# Editing a minibinder against an ArsR-type helix-turn-helix domain

The binder covered a patch of helices, adjoining loops and two short strands on its target, an HTH arsR-type domain-containing protein from the Patescibacteria group. All structures and outcomes here were computed rather than measured, and the predictions may be mistaken.

Target sequence: MDEKELEKILKAFSNRRRILMLKILKKRNKISMGNMASQIKLSFRSTSKHFSILYTVGIVDREQHGLTMYYSLSSKPSSIISQILSII

Starting binder, 89 residues: PPYTFKSVALAKFVEEYKEQIKQGEKDGDILRIEKKGEEVTVTIKDKESAKDFKQGFLEFLEENPEVGELYKKHDKKLFEEVELEEEEQ

This is the structural model for those sequences.
Amino acid sequence: MDEKELEKILKAFSNRRRILMLKILKKRNKISMGNMASQIKLSFRSTSKHFSILYTVGIVDREQHGLTMYYSLSSKPSSIISQILSII
Amino acid sequence: PPYTFKSVALAKFVEEYKEQIKQGEKDGDILRIEKKGEEVTVTIKDKESAKDFKQGFLEFLEENPEVGELYKKHDKKLFEEVELEEEEQ
């Protein structure tokens, strides 16, 4: 893994709100964008941006079911992602 | 450019998620909310904010089938200009 890729992963974790989102996902197998926004008390836009950051580096998966977008922790996280998630 | 949406179904959504909508106004993603009677008009800053607003609204419709029927009858073209992100396989 090159330094650039590692930096992106570490930066994706380096945010208080994203850490809270990941704690929630560890307890709840999956959550919708709207329900997460409600729990962390942010706008839909802010919540979506946080999920996008987590999704882009492979920390979370997403899946559309009907009209709802659901997010969950990655089913196949990289080693570094798995290790960081284990201490959150 | 700003995106403007108006309907009765939106009014119900805005009321249910008013904390999240208020944060969107504070963040500048939602420029204006105007309530008149049973309708609301929502003006949204840009395409990305409109996409995320649409996603939240569609989720609300799925959770509230009676409002979903209002949307289907009157508002099926409400977000015609706004595409959601494609689902990954």

The binder's first helix lay along target residues Ala37 to Ser46, while its second ran past target Arg45, Met33 and Leu67. Each variant was made from the running best and compared with it. Below, residues belong to the binder unless marked as the target's.

## Lys54Arg + Glu88Asn

Lys54Arg + Glu88Asn was predicted to bind more tightly and became the running best. Neither new side chain, in the second and fourth helices respectively, held a steady target contact. Elsewhere, Gln20 and Glu59 gained hydrogen bonds to the backbone of target Ala37 and Met69, respectively. Any effect was probably indirect, and neither edit could be credited alone.

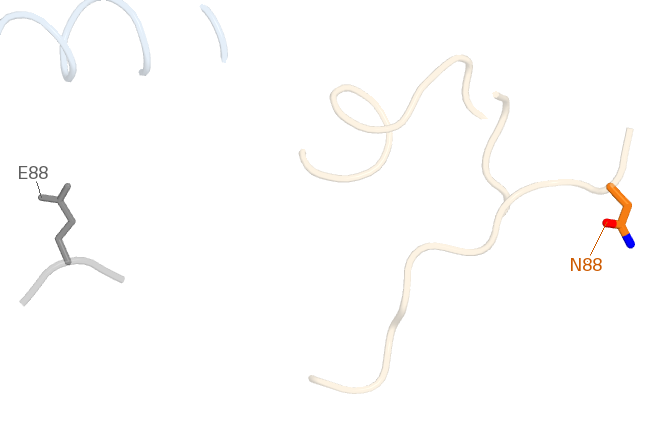
Glu88Asn, with the old binder laid onto the new pose and the old side chain gray, the new one orange and no target residue (blue in other close-ups) near enough to draw. The close-ups each come from a single predicted structure, whose polar contacts are dashed; the text follows the consensus of the predictions, so the two can differ.

## Glu63Asn

Glu63Asn left predicted binding about the same and was not kept. This second-helix glutamate had only grazed target Ser32 and Asn35, and asparagine only grazed target Thr68, suggesting a peripheral position.

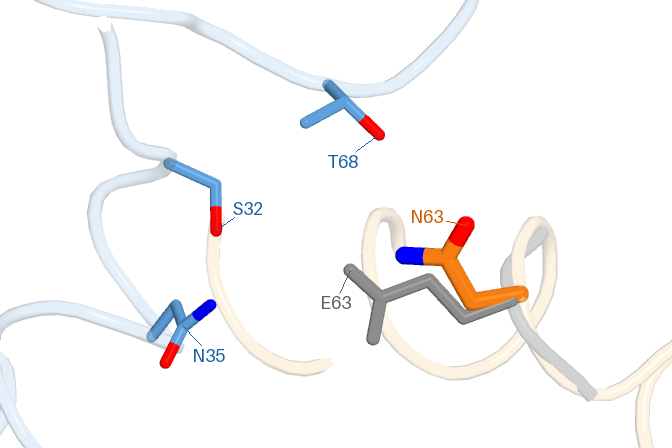
Glu63Asn with target Ser32, Asn35 and Thr68.

## Tyr17His + Gln23Glu

With Tyr17His + Gln23Glu, the prediction hardly moved, and the running best stood. In the first helix, histidine still rested against target Phe44, and glutamate against target Leu42 and Ser43. Each resembled its predecessor in shape, which may explain the tolerance.

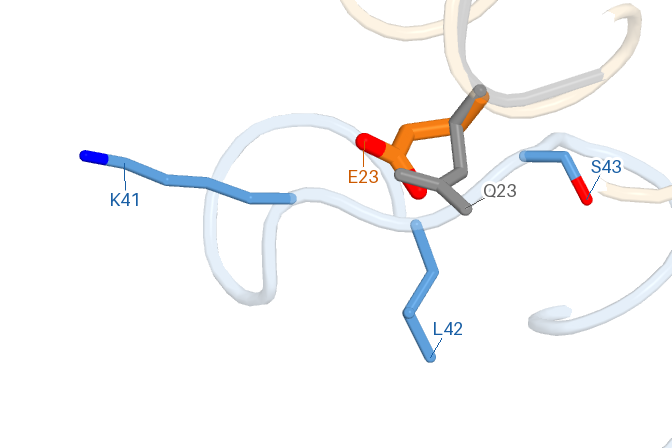
Gln23Glu with target Lys41, Leu42 and Ser43.

## Gln55Ile

Gln55Ile was a poorer predicted binder. Isoleucine preserved this second-helix position's contact with target Met33 but could not make glutamine's hydrogen bond to the backbone of target Leu67. A branched, nonpolar side chain may have fitted badly beside that polar backbone.

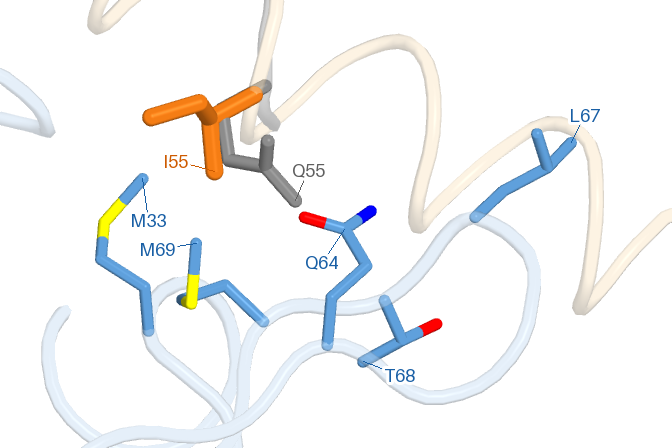
Gln55Ile with target Met33, Leu67 and neighboring residues.

## Gln20His + Glu59Thr

Gln20His + Glu59Thr came out far behind in the prediction. His20 reproduced glutamine's contacts with target Ala37, Ser38 and Phe44. In the second helix, Thr59 merely lay against target Gly34, whereas glutamate had hydrogen-bonded to the backbone of target Gly34 and Met69. Position 59 was the likelier cause, though the pairing left this open.

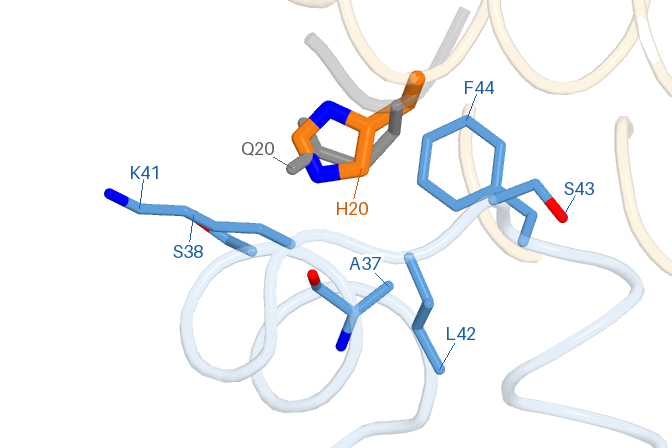
Gln20His with target Ala37, Ser38, Phe44 and neighboring residues.

## Glu59His

After Glu59His, the modelled interface deteriorated sharply. Histidine hydrogen-bonded to target Ser32 and touched target Gly34 and Asn35, but both of glutamate's backbone bonds disappeared. A carboxylate readily accepts hydrogen bonds from backbone amides, and the ring was apparently a poor substitute.

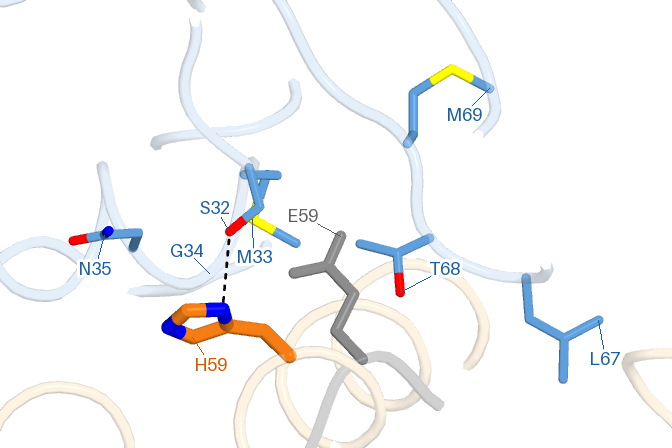
Glu59His with target Ser32, Gly34, Asn35, Met69 and neighboring residues.

## Glu59Asp

Glu59Asp was predicted to bind more weakly. Aspartate kept the bond to the target Gly34 backbone and added one to target Thr68, but no longer reached target Met69. The loss was milder than with histidine, suggesting that both the carboxylate and its reach mattered.

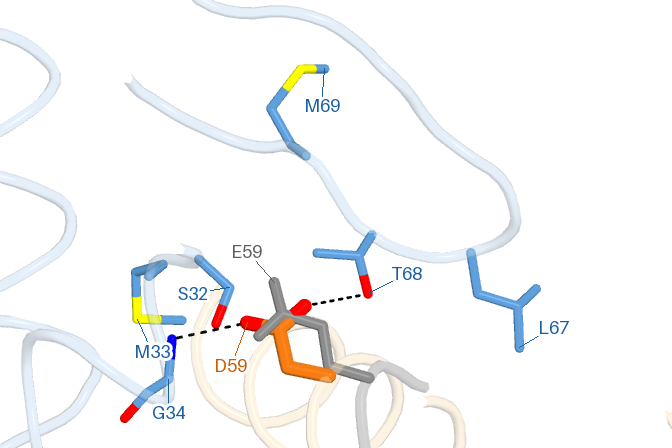
Glu59Asp with target Ser32, Gly34, Thr68, Met69 and neighboring residues.

## Tyr17Leu

Tyr17Leu came out behind in the prediction. Leucine still met target Phe44, although nearby Gln20 lost its bond to target Ala37. Given the earlier tolerance of histidine, a flat aromatic ring may have suited this spot better than an aliphatic chain.

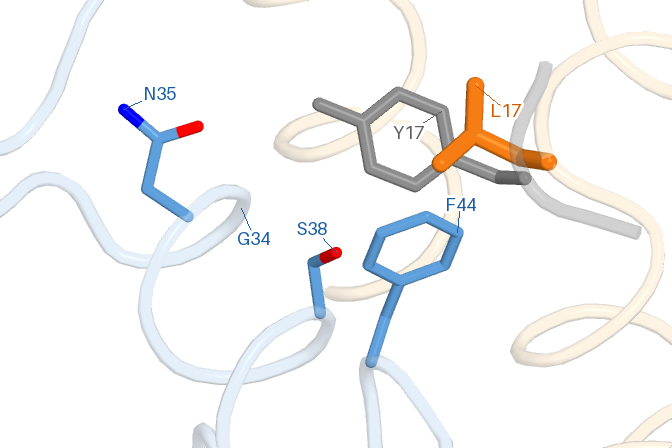
Tyr17Leu with target Gly34, Asn35, Ser38 and Phe44.

## Glu62Tyr

Glu62Tyr made a much poorer predicted binder. From the second helix, glutamate had nestled against target Gly66 and Leu67 and hydrogen-bonded to target Leu67 and Thr68. Tyrosine held no steady contact, and Leu58 and Phe79 also left target Leu67. The ring was probably too bulky for this turn.

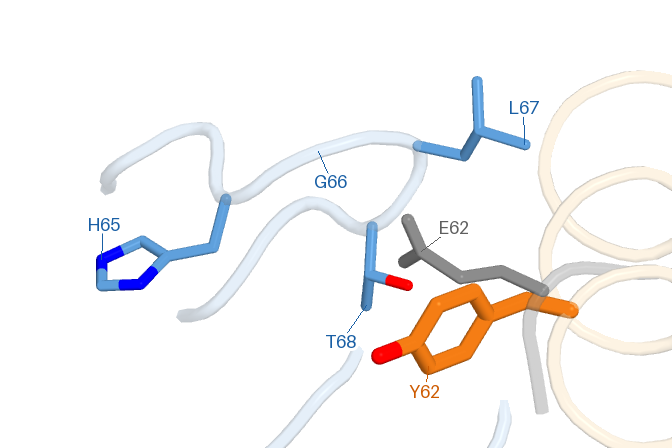
Glu62Tyr with target His65, Gly66, Leu67 and Thr68.

## Gln23His + Gly24Pro

Gln23His + Gly24Pro was predicted to bind far more weakly. Glutamine's contacts with target Leu42 and Ser43 vanished, as did glycine's slight touch on target Ser43. Proline lacks a backbone amide hydrogen and could have distorted the first helix, but its effect was not separated from histidine's.

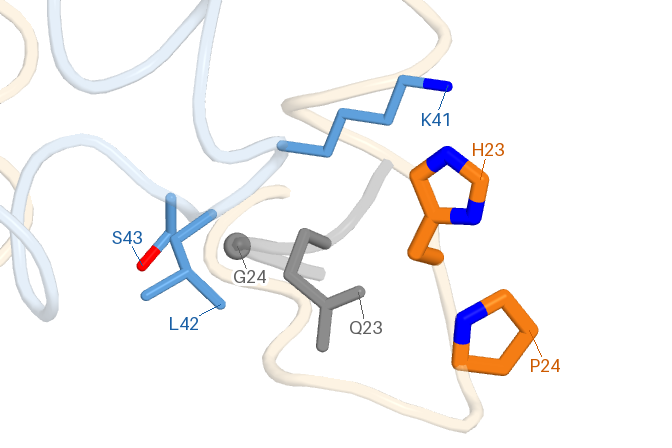
Gln23His + Gly24Pro with target Lys41, Leu42 and Ser43.

## Gln23Glu + Asp52Arg

Gln23Glu + Asp52Arg fell far behind in the prediction, and the binder could not be placed reliably. Asp52, in the second helix, had formed a salt bridge with target Arg45 and a hydrogen bond with target Ser48. Since Gln23Glu had been tolerated in another pairing, repulsion between the two arginines was the likelier explanation.

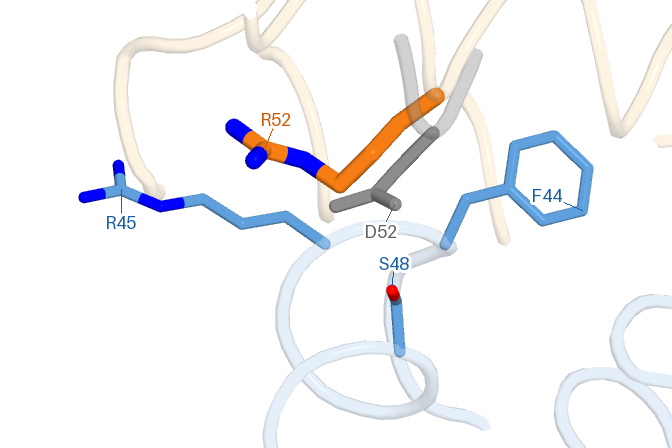
Asp52Arg with target Phe44, Arg45 and Ser48.

## Phe13Met + Gly56Trp

With Phe13Met + Gly56Trp, the modelled interface deteriorated greatly. Met13, in the first helix, lost phenylalanine's contact with target Phe44. Trp56, in the second, pressed on that ring, which glycine had only skimmed, while Gln55 left target Met33. The lost aromatic contact, crowding by tryptophan, or both could have been responsible.

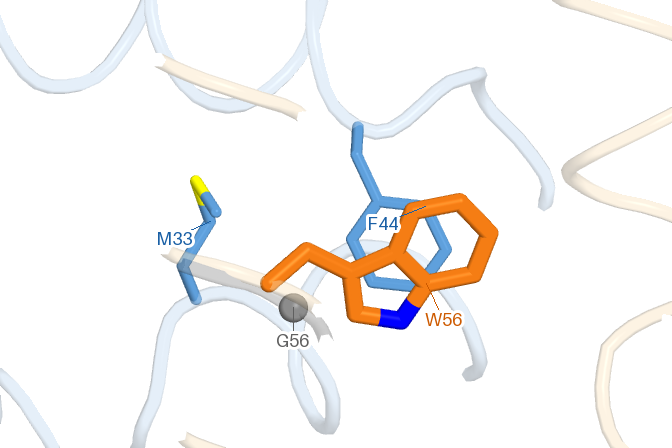
Gly56Trp with target Met33 and Phe44.

## Gln23Glu + Thr43Val

Gln23Glu + Thr43Val made no appreciable difference to predicted binding and was not kept. Glutamate again preserved the contacts with target Leu42 and Ser43. Position 43, in the binder's third strand, had no steady target contact before or after.

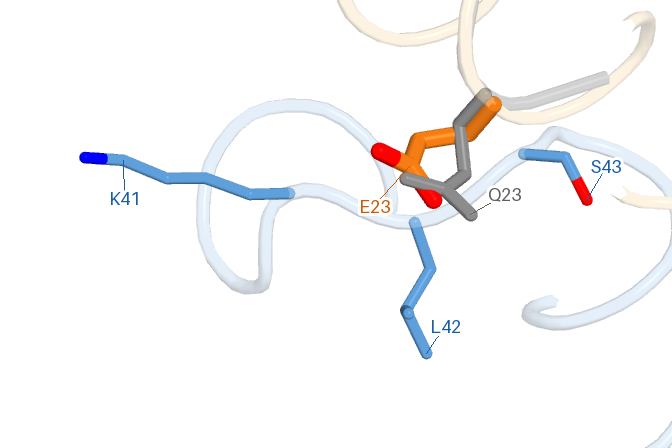
Gln23Glu with target Lys41, Leu42 and Ser43.

## Gln55Asn + Phe79Leu

Gln55Asn + Phe79Leu drew level in the prediction, leaving the running best in place. Leu79, in the fourth helix, maintained contact with target Leu67. Asn55 only brushed target Met33 and lacked glutamine's backbone bond. That bond therefore seemed dispensable, and isoleucine's earlier penalty more likely reflected its shape or nonpolar character.

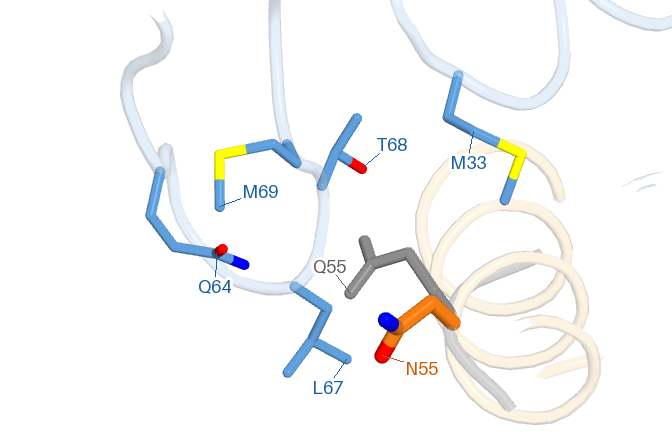
Gln55Asn with target Met33, Leu67 and neighboring residues.

## Gly56Val

Gly56Val was a better predicted binder and became the running best. Where glycine had made only glancing contact, valine fitted against target Met33, Gly34 and Phe44. Ile21 and Phe53 also closed on target Phe44. Filling a small hydrophobic gap apparently outweighed the loss of the backbone bonds to target Ala37 and Met69.

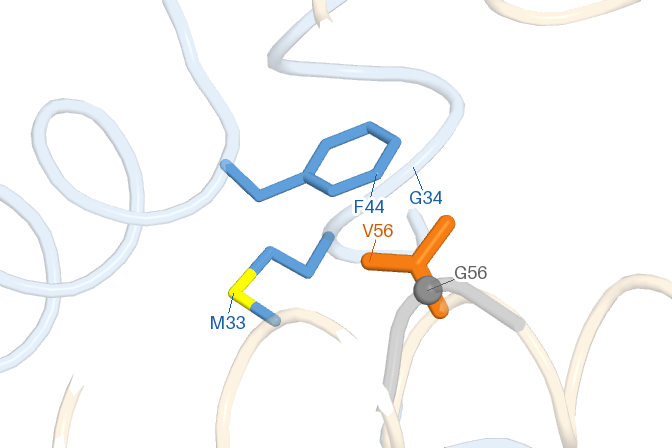
Gly56Val with target Met33, Gly34 and Phe44.

## Asp52Gly

Asp52Gly was predicted to bind more weakly than the new running best. Removing the side chain eliminated the salt bridge to target Arg45 and the hydrogen bond to target Ser48. New contacts, including Ser49 against target Arg45, apparently did not compensate, and glycine may also have loosened the helix.

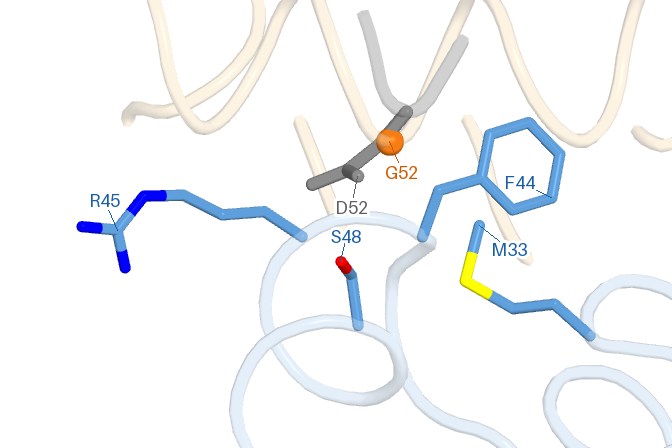
Asp52Gly with target Met33, Phe44, Arg45 and Ser48.

## Glu62Asn

Glu62Asn left the modelled interface about as favorable as before and was not kept. Asparagine stayed against target Leu67 but made none of glutamate's hydrogen bonds. Those bonds thus appeared expendable here, consistent with bulk having been tyrosine's problem.

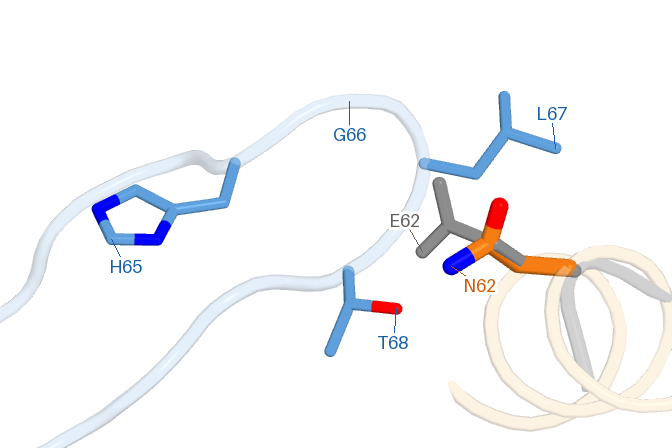
Glu62Asn with target His65, Gly66, Leu67 and Thr68.

## The final design and what the target favored

The best design carried Lys54Arg + Gly56Val + Glu88Asn. It was predicted to bind far more tightly than the starting binder, with a confidently modelled interface.

Final binder: PPYTFKSVALAKFVEEYKEQIKQGEKDGDILRIEKKGEEVTVTIKDKESAKDFRQVFLEFLEENPEVGELYKKHDKKLFEEVELEEENQ

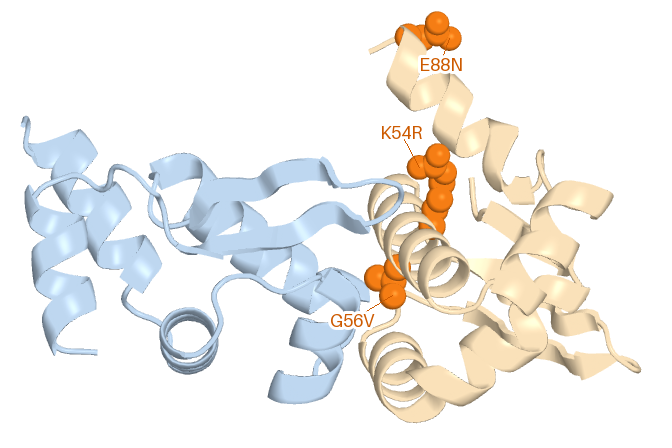
The final complex, with the target pale blue, the binder pale orange and side chains that differ from the start shown as orange spheres.

The predictions favored a hydrophobic cluster around target Phe44, supplied by Phe13, Tyr17, Ile21, Phe53 and Val56. Position 56 did best with a compact nonpolar side chain that also reached target Met33, and position 17 with an aromatic ring.

Around this cluster, they favored two acidic anchors: Asp52 facing target Arg45 and Ser48, and Glu59 reaching the target Gly34 backbone. Asp27 also hydrogen-bonded to target Ser43 and Ser46, although it was never edited. Polar side chains of modest size were accepted at position 23 (glutamine or glutamate), 55 (glutamine or asparagine) and 62 (glutamate or asparagine).

The predictions argued against removing the Asp52 side chain, shortening or replacing Glu59, and placing leucine at 17, isoleucine at 55 or tyrosine at 62. Arginine at 52, proline at 24 and tryptophan at 56 also looked best avoided, though each was tested only alongside another edit.